A review of minibinder edits against 5-hydroxyisourate hydrolase

The target was 5-hydroxyisourate hydrolase.

Target sequence: MWADILDWLCDCLKITTMASLESPLTTHVLNVAMGVPASNVTLRLYRQDPSSKTWQLLNTGITNADGRYPGLITKELFTAGVYKLHFETAQYWASLGDTSFYPYVEIVFTINDPGQKYHVPLLLSRFSYSTYRGS

Starting binder: QETLEERLERLARELVDDMRELGQSSITVTIVYANGEIERFPFRLPPDDRDVMRAIARFMQRLVRRDPAAQ

In silico complex, binder last:
């Protein structure tokens, strides 16, 4: 009886941890002006409805101390389509006592093969932003 | 205390490690400037990580110093 409870808790912790670490889509936010990860950046992941062209919110969160957000999406939800990452970058710069030219940053991208892994990062400065893609 | 250059080299290492974890052998960076200009820069990820990391770190310093009006 107590062993069953412990097994259940262990499985719950294991499932939560594994799902967070195994996202097929990842991001990483870097503040290149200061040379640090951009922590506490609010982000939102959307997928476009192909018929209505409206954006469906799939997840929202904040970046951790490493500028990452584990568990952005599960494999089950990750289907072919048009996606958008929205980053509240003005809030981030304001929290540092700075201002930003951009009120927010959005990266729109297409996933044709959801069986692959993707990394969609954001490099920030006050007057530019960049993303990179591997090949 | 770490210099900005040393911090950027560490960030470049994280960037390269992320791409290598995905099995990537090259990176293309897209920059969007305040004046609406867009630039793209390819980098190959050769076996010698130190040279690539220095190149990426110098690229990141360019993002900090670039005058938007000079474009």

All structures and binding outcomes described here were computed, not measured.

The first candidate, p.Leu11Gly + p.Ile31Leu, was a far poorer predicted binder than the starting design and had no reliable pose. Leu11, in the binder's first helix, had rested on target Leu30, Gly35 and Val36, and Ile31, in its first strand, on target Ser130. Glycine removes a hydrophobic side chain and loosens helices, making it the likelier cause, though neither edit was tested alone.

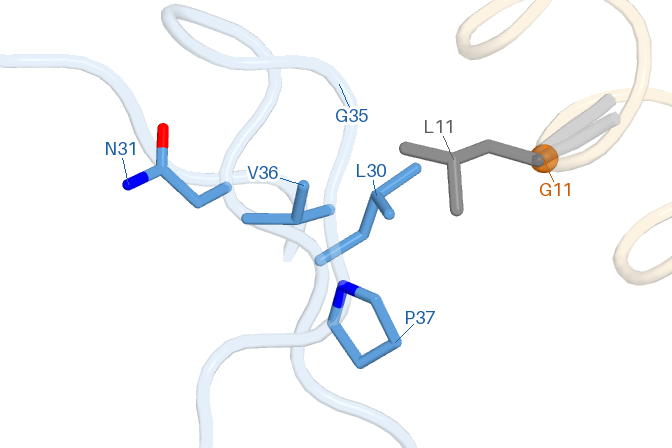
Position 11 in p.Leu11Gly near target Leu30, Gly35 and Val36, with the old side chain gray, the new residue orange and target residues blue. Dashes in these pictures mark polar contacts in a single prediction; the description keeps to bonds found in a majority of the models.

With p.Val32Pro + p.Phe59Leu, predicted binding was much weaker, and the binder found no dependable placement. Binder Val32 had formed backbone hydrogen bonds with target Tyr129 and Tyr102, whereas Phe59, in the second helix, only grazed target Leu123. Proline lacks an amide hydrogen and probably disrupted the strand pairing.

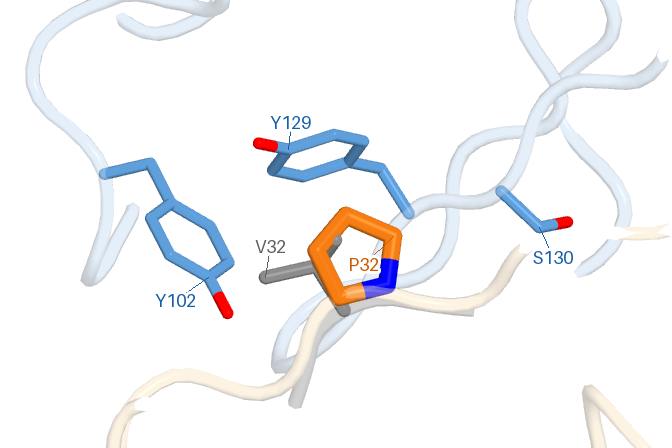
The p.Val32Pro edit beside target Tyr102, Tyr129 and Ser130.

The edit p.Leu22Met left the modelled interaction essentially unchanged. In the first helix, methionine kept leucine's packing on target Lys117 and His119 and also reached Tyr118. The extra contact brought no evident benefit, and the edit was not kept.

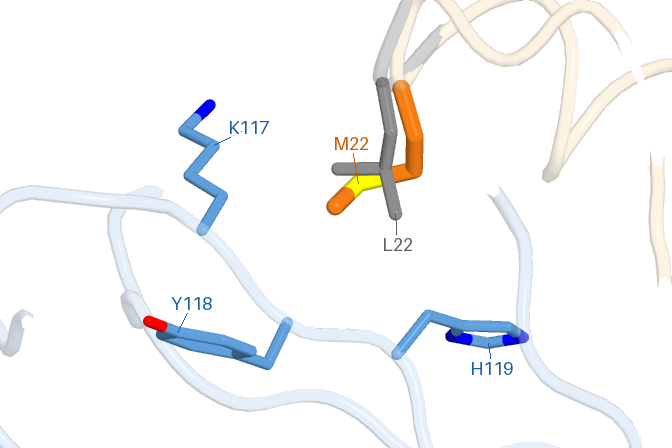
The p.Leu22Met edit beside target Lys117, Tyr118 and His119.

The pair p.Leu15Tyr + p.Asp18Glu was expected to hurt badly and gave no trustworthy pose. Both positions lie in the first helix: Leu15 had packed on target Tyr132, while Asp18 hydrogen-bonded to target His28 and His119 and formed a salt bridge with Arg68. Tyrosine may have crowded the interface, or the longer glutamate may have misplaced the charge.

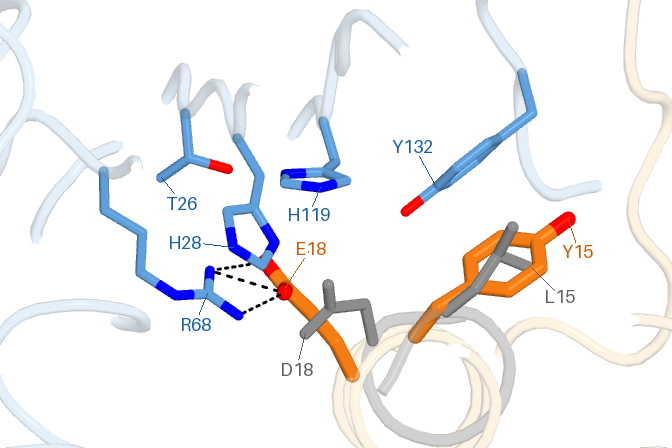
The p.Leu15Tyr and p.Asp18Glu edits near target His28, Arg68, His119 and Tyr132.

For p.Asp18Asn + p.Leu22Ile + p.Thr30Pro, the modelled interaction got much weaker, leaving the pose uncertain. Asparagine removed the charge facing target Arg68, isoleucine put a branched side chain into the helix beside target His119, and proline interrupted the strand where Thr30 had paired with target Thr131. Any of these could have contributed.

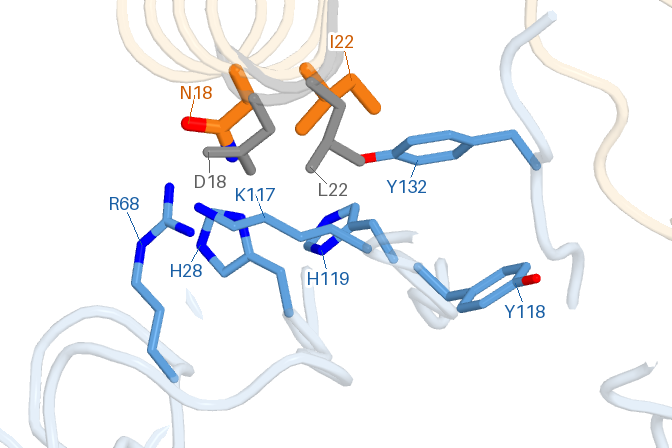
The p.Asp18Asn and p.Leu22Ile edits, overlaid on the earlier design's pose, near target His28, Arg68, Lys117 and His119.

Predicted binding held about level with p.Val64Phe. Valine, in the second helix, had touched target Val32 and Ala33, while phenylalanine touched only Ala33. The ring seemed tolerated but offered no advantage, so the starting sequence remained the working design.

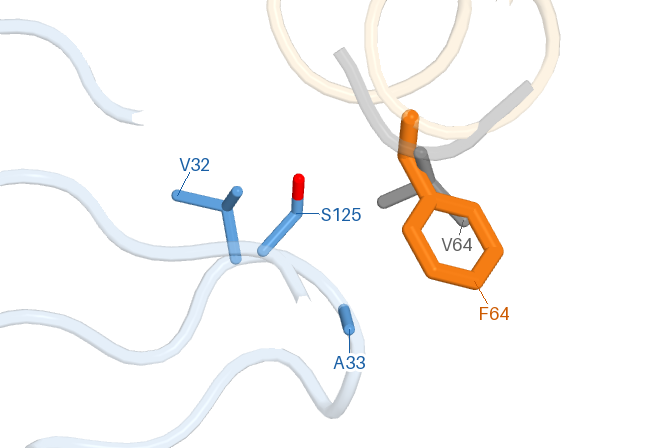
The p.Val64Phe edit near target Val32, Ala33 and Ser125.

The candidate p.Leu15Val was a better predicted binder and became the working design. Valine still packed on target Tyr132, and neighbouring binder Glu14 gained a hydrogen bond to target His28 and a salt bridge with Arg68. The smaller side chain may have let the helix settle more favorably.

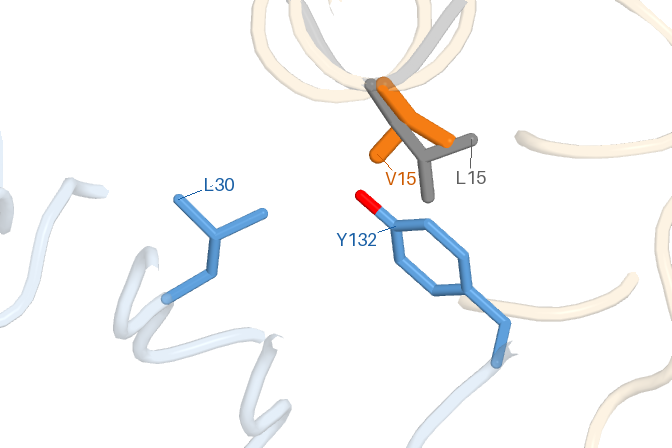
The p.Leu15Val edit beside target Leu30 and Tyr132.

Combining p.Leu11Asn + p.Glu14Lys + p.Val32Thr made predicted binding far weaker. Asn11 lost leucine's contacts with target Val36 and Pro37. Lys14 gave up the bonds to target His28 and Arg68, pairing with Asp66 instead, while Thr32 preserved valine's contacts. This pointed toward the helix edits, particularly a polar amide on a hydrophobic patch, without isolating either.

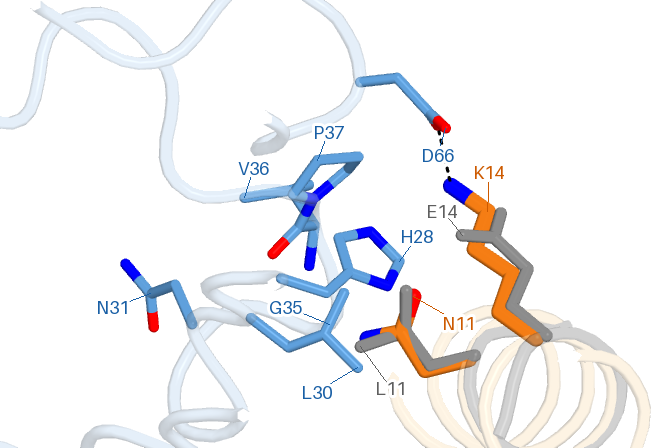
The p.Leu11Asn and p.Glu14Lys edits near target His28, Leu30, Val36 and Asp66.

On its own, p.Asp18Val was expected to hurt. Valine still lay against target His119 but could not reproduce the hydrogen bonds to the histidines or the salt bridge with Arg68. Binder Leu22 also lost contact with His119. Hydrophobic packing appeared to be a poor substitute for the carboxylate here.

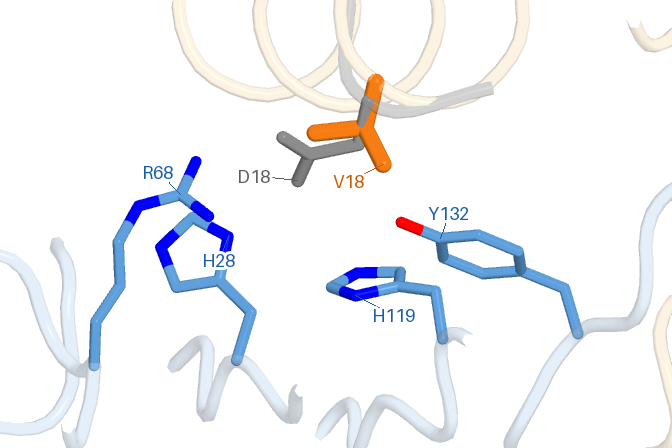
The p.Asp18Val edit near target His28, Arg68 and His119.

The modelled interaction weakened sharply with p.Arg7Lys + p.Leu8Phe + p.Tyr33Met. In the first helix, Lys7 lost arginine's hydrogen bond to the target Met34 backbone, Phe8 added Gly35 to its contact with target Val32, and Glu14 lost its salt bridge. In the strand, Met33 kept tyrosine's contacts with target Tyr102 and Ser128. The missing bonds may have mattered, but the cause remained unresolved.

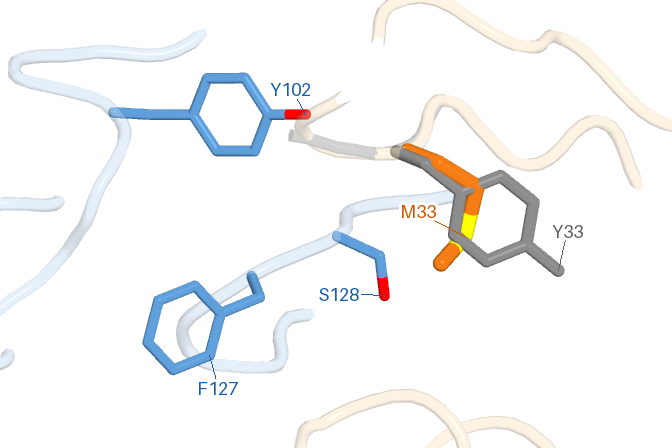
The p.Tyr33Met edit near target Tyr102, Phe127 and Ser128.

The set p.Leu8Ile + p.Ser26Trp + p.Pro68Trp made little difference to predicted binding and was not adopted. Ile8 only brushed target Val32 and Gly35. Trp26 kept its strand pairing with target Ser135 but traded serine's other hydrogen bond for packing. In a binder loop, Trp68 lost proline's contact with target Phe127, while Asp67 gained hydrogen bonds to target Ser125 and Arg126. Glu14's salt bridge disappeared. Gains and losses may have cancelled.

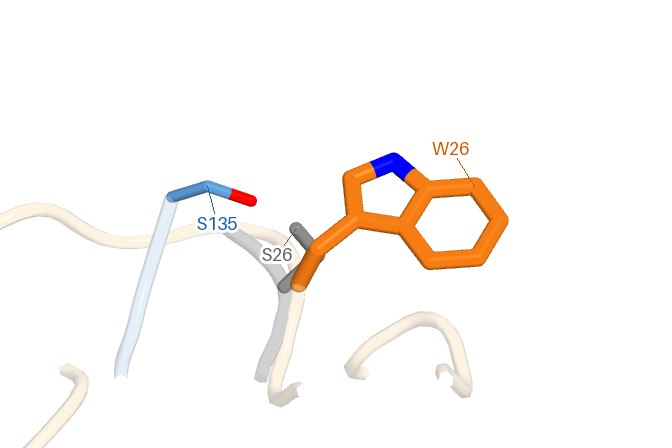
The p.Ser26Trp edit beside target Ser135.

With p.Gln24Trp, the modelled interaction got stronger, and the edit entered the working design. This loop glutamine had touched target Gly134 and hydrogen-bonded to the Ser135 backbone. Tryptophan lost that bond but spread across target His119, Tyr132, Arg133, Gly134 and Ser135, and binder Ile27 gained contact with Arg133. The broad ring apparently outweighed the loss of Glu14's salt bridge and some packing by binder Met19 and Val29.

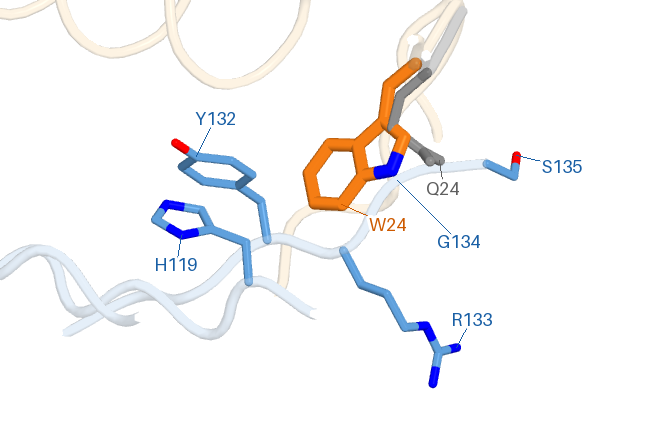
The p.Gln24Trp edit beside target His119, Tyr132, Arg133, Gly134 and Ser135.

The single edit p.Leu11Phe gave a much poorer predicted binder. Phenylalanine touched the same target residues as leucine, Leu30, Gly35, Val36 and Pro37, but binder Asp18 lost its hydrogen bond to target His28. The contacts alone hardly explained so large a drop; the ring may have shifted the helix.

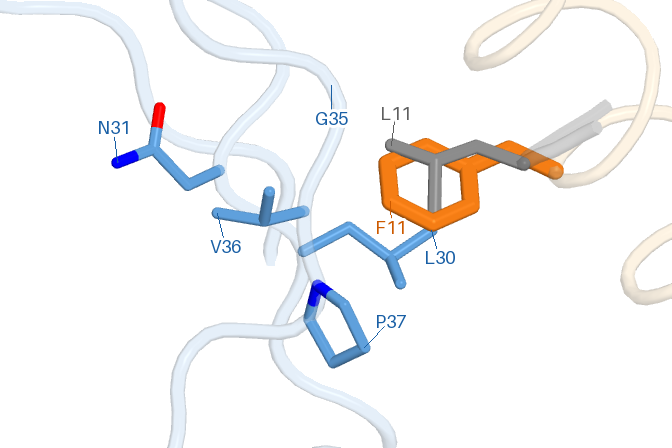
The p.Leu11Phe edit near target Leu30, Gly35, Val36 and Pro37.

Together, p.Leu22Met + p.Ser25Arg + p.Ile31Thr were expected to help, and all were carried forward. Met22 covered target Lys117, Tyr118 and His119, where leucine by then reached only His119. Arg25 kept the backbone pairing with target Ser135, and Thr31 replaced packing on target Ser130 with a hydrogen bond. Binder Glu21 gained a salt bridge with target Lys117, although the second helix lost packing on target Leu123. Matching hydroxyl to hydroxyl at Ser130 was a plausible contributor, especially as methionine alone had earlier been neutral, but no edit could be singled out.

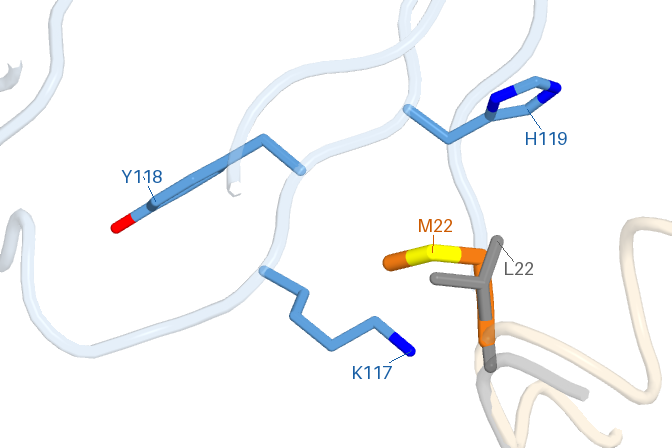
The p.Leu22Met edit beside target Lys117, Tyr118 and His119.

The candidate p.Glu14Gln was a comparable predicted binder and was set aside. Glutamine kept glutamate's hydrogen bond and packing with target His28. With the Arg68 salt bridge already gone, a charge here seemed dispensable.

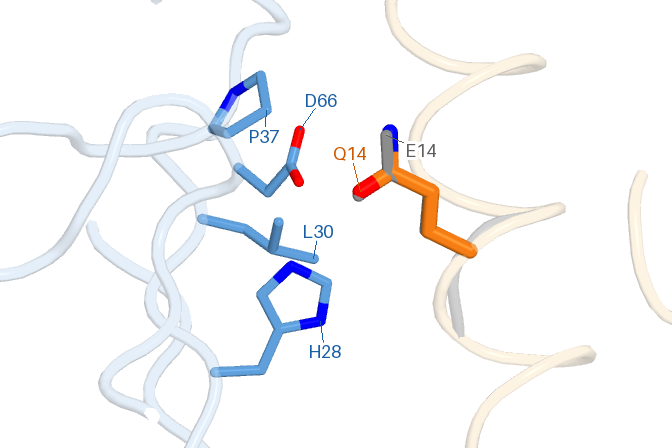
The p.Glu14Gln edit near target His28, Leu30, Pro37 and Asp66.

Predicted binding was stronger with p.Met19Ala + p.Leu63Gln, which joined the working design. Neither methionine nor alanine at position 19 made steady contact at this stage. In the second helix, Gln63 exchanged leucine's packing on target Val32 for hydrogen bonds to target Ser128 and Ser130. Binder Leu11 picked up target Val32 and Asp67 bonded to target Ser125, while Glu21's salt bridge was lost. An amide meeting the serine hydroxyls offered the most direct explanation, though alanine could have acted indirectly.

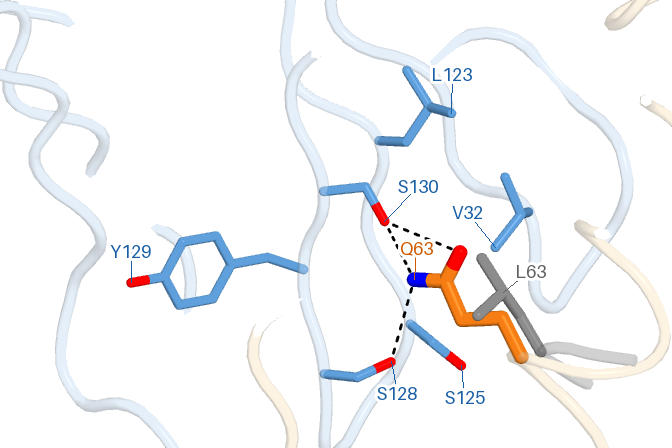
The p.Leu63Gln edit near target Val32, Ser128 and Ser130.

The pair p.Thr28Ile + p.Asp51Glu had no appreciable effect on the modelled interaction and was not retained. Ile28 paired with target Arg133 through its backbone, as threonine had, and loop position 51 made no lasting contact with either acid.

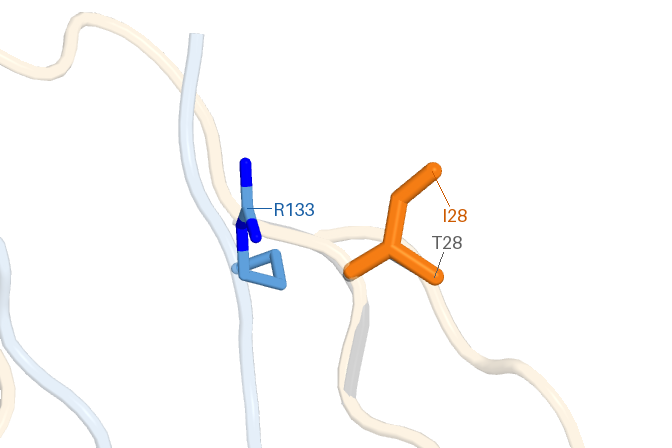
The p.Thr28Ile edit beside target Arg133.

The best design overall carried p.Leu15Val + p.Met19Ala + p.Leu22Met + p.Gln24Trp + p.Ser25Arg + p.Ile31Thr + p.Leu63Gln. It was a far better predicted binder than the start, with a confidently modelled interface.

Final binder: QETLEERLERLAREVVDDAREMGWRSITVTTVYANGEIERFPFRLPPDDRDVMRAIARFMQRQVRRDPAAQ

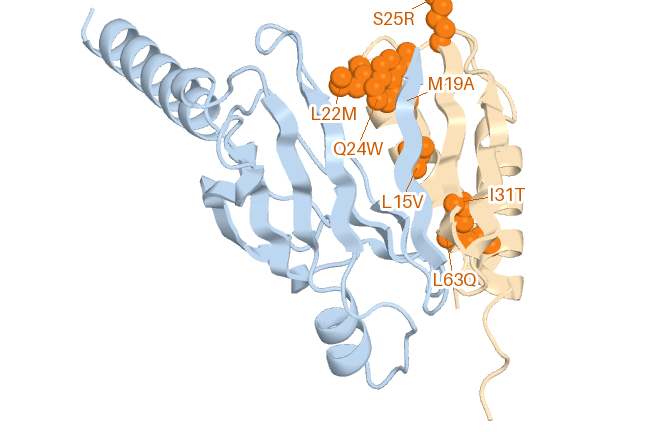
The final complex, with the target pale blue, the binder pale orange and side chains that differ from the start as orange spheres.

For this target, the predictions favor a binder strand, positions 25 to 32 and on to Ala34, paired backbone to backbone with the target from Ser135 to Phe127. Both candidates with proline in that strand fared very poorly, albeit alongside other edits, whereas side-chain swaps at 26 and 28 appeared tolerated.

Along the first helix, the predictions favor leucine at 11 against target Leu30, Gly35 and Val36, a compact hydrophobic residue at 15 against Tyr132, and aspartate at 18 facing His28 and Arg68. Position 14 accepted glutamate or glutamine as a partner for target His28, and Arg7 seems worth keeping for its bond to the target Met34 backbone. Avoid an aromatic ring at 11 or valine at 18 and, less certainly, glycine or a polar residue at 11 and bulk at 15.

Elsewhere, the predictions favor tryptophan at 24, lying over target Tyr132 to Ser135. With the caution that they arrived in combinations, they also favor hydrogen-bonding side chains facing the target's serines: threonine at 31 for Ser130, and glutamine at 63 for Ser128 and Ser130.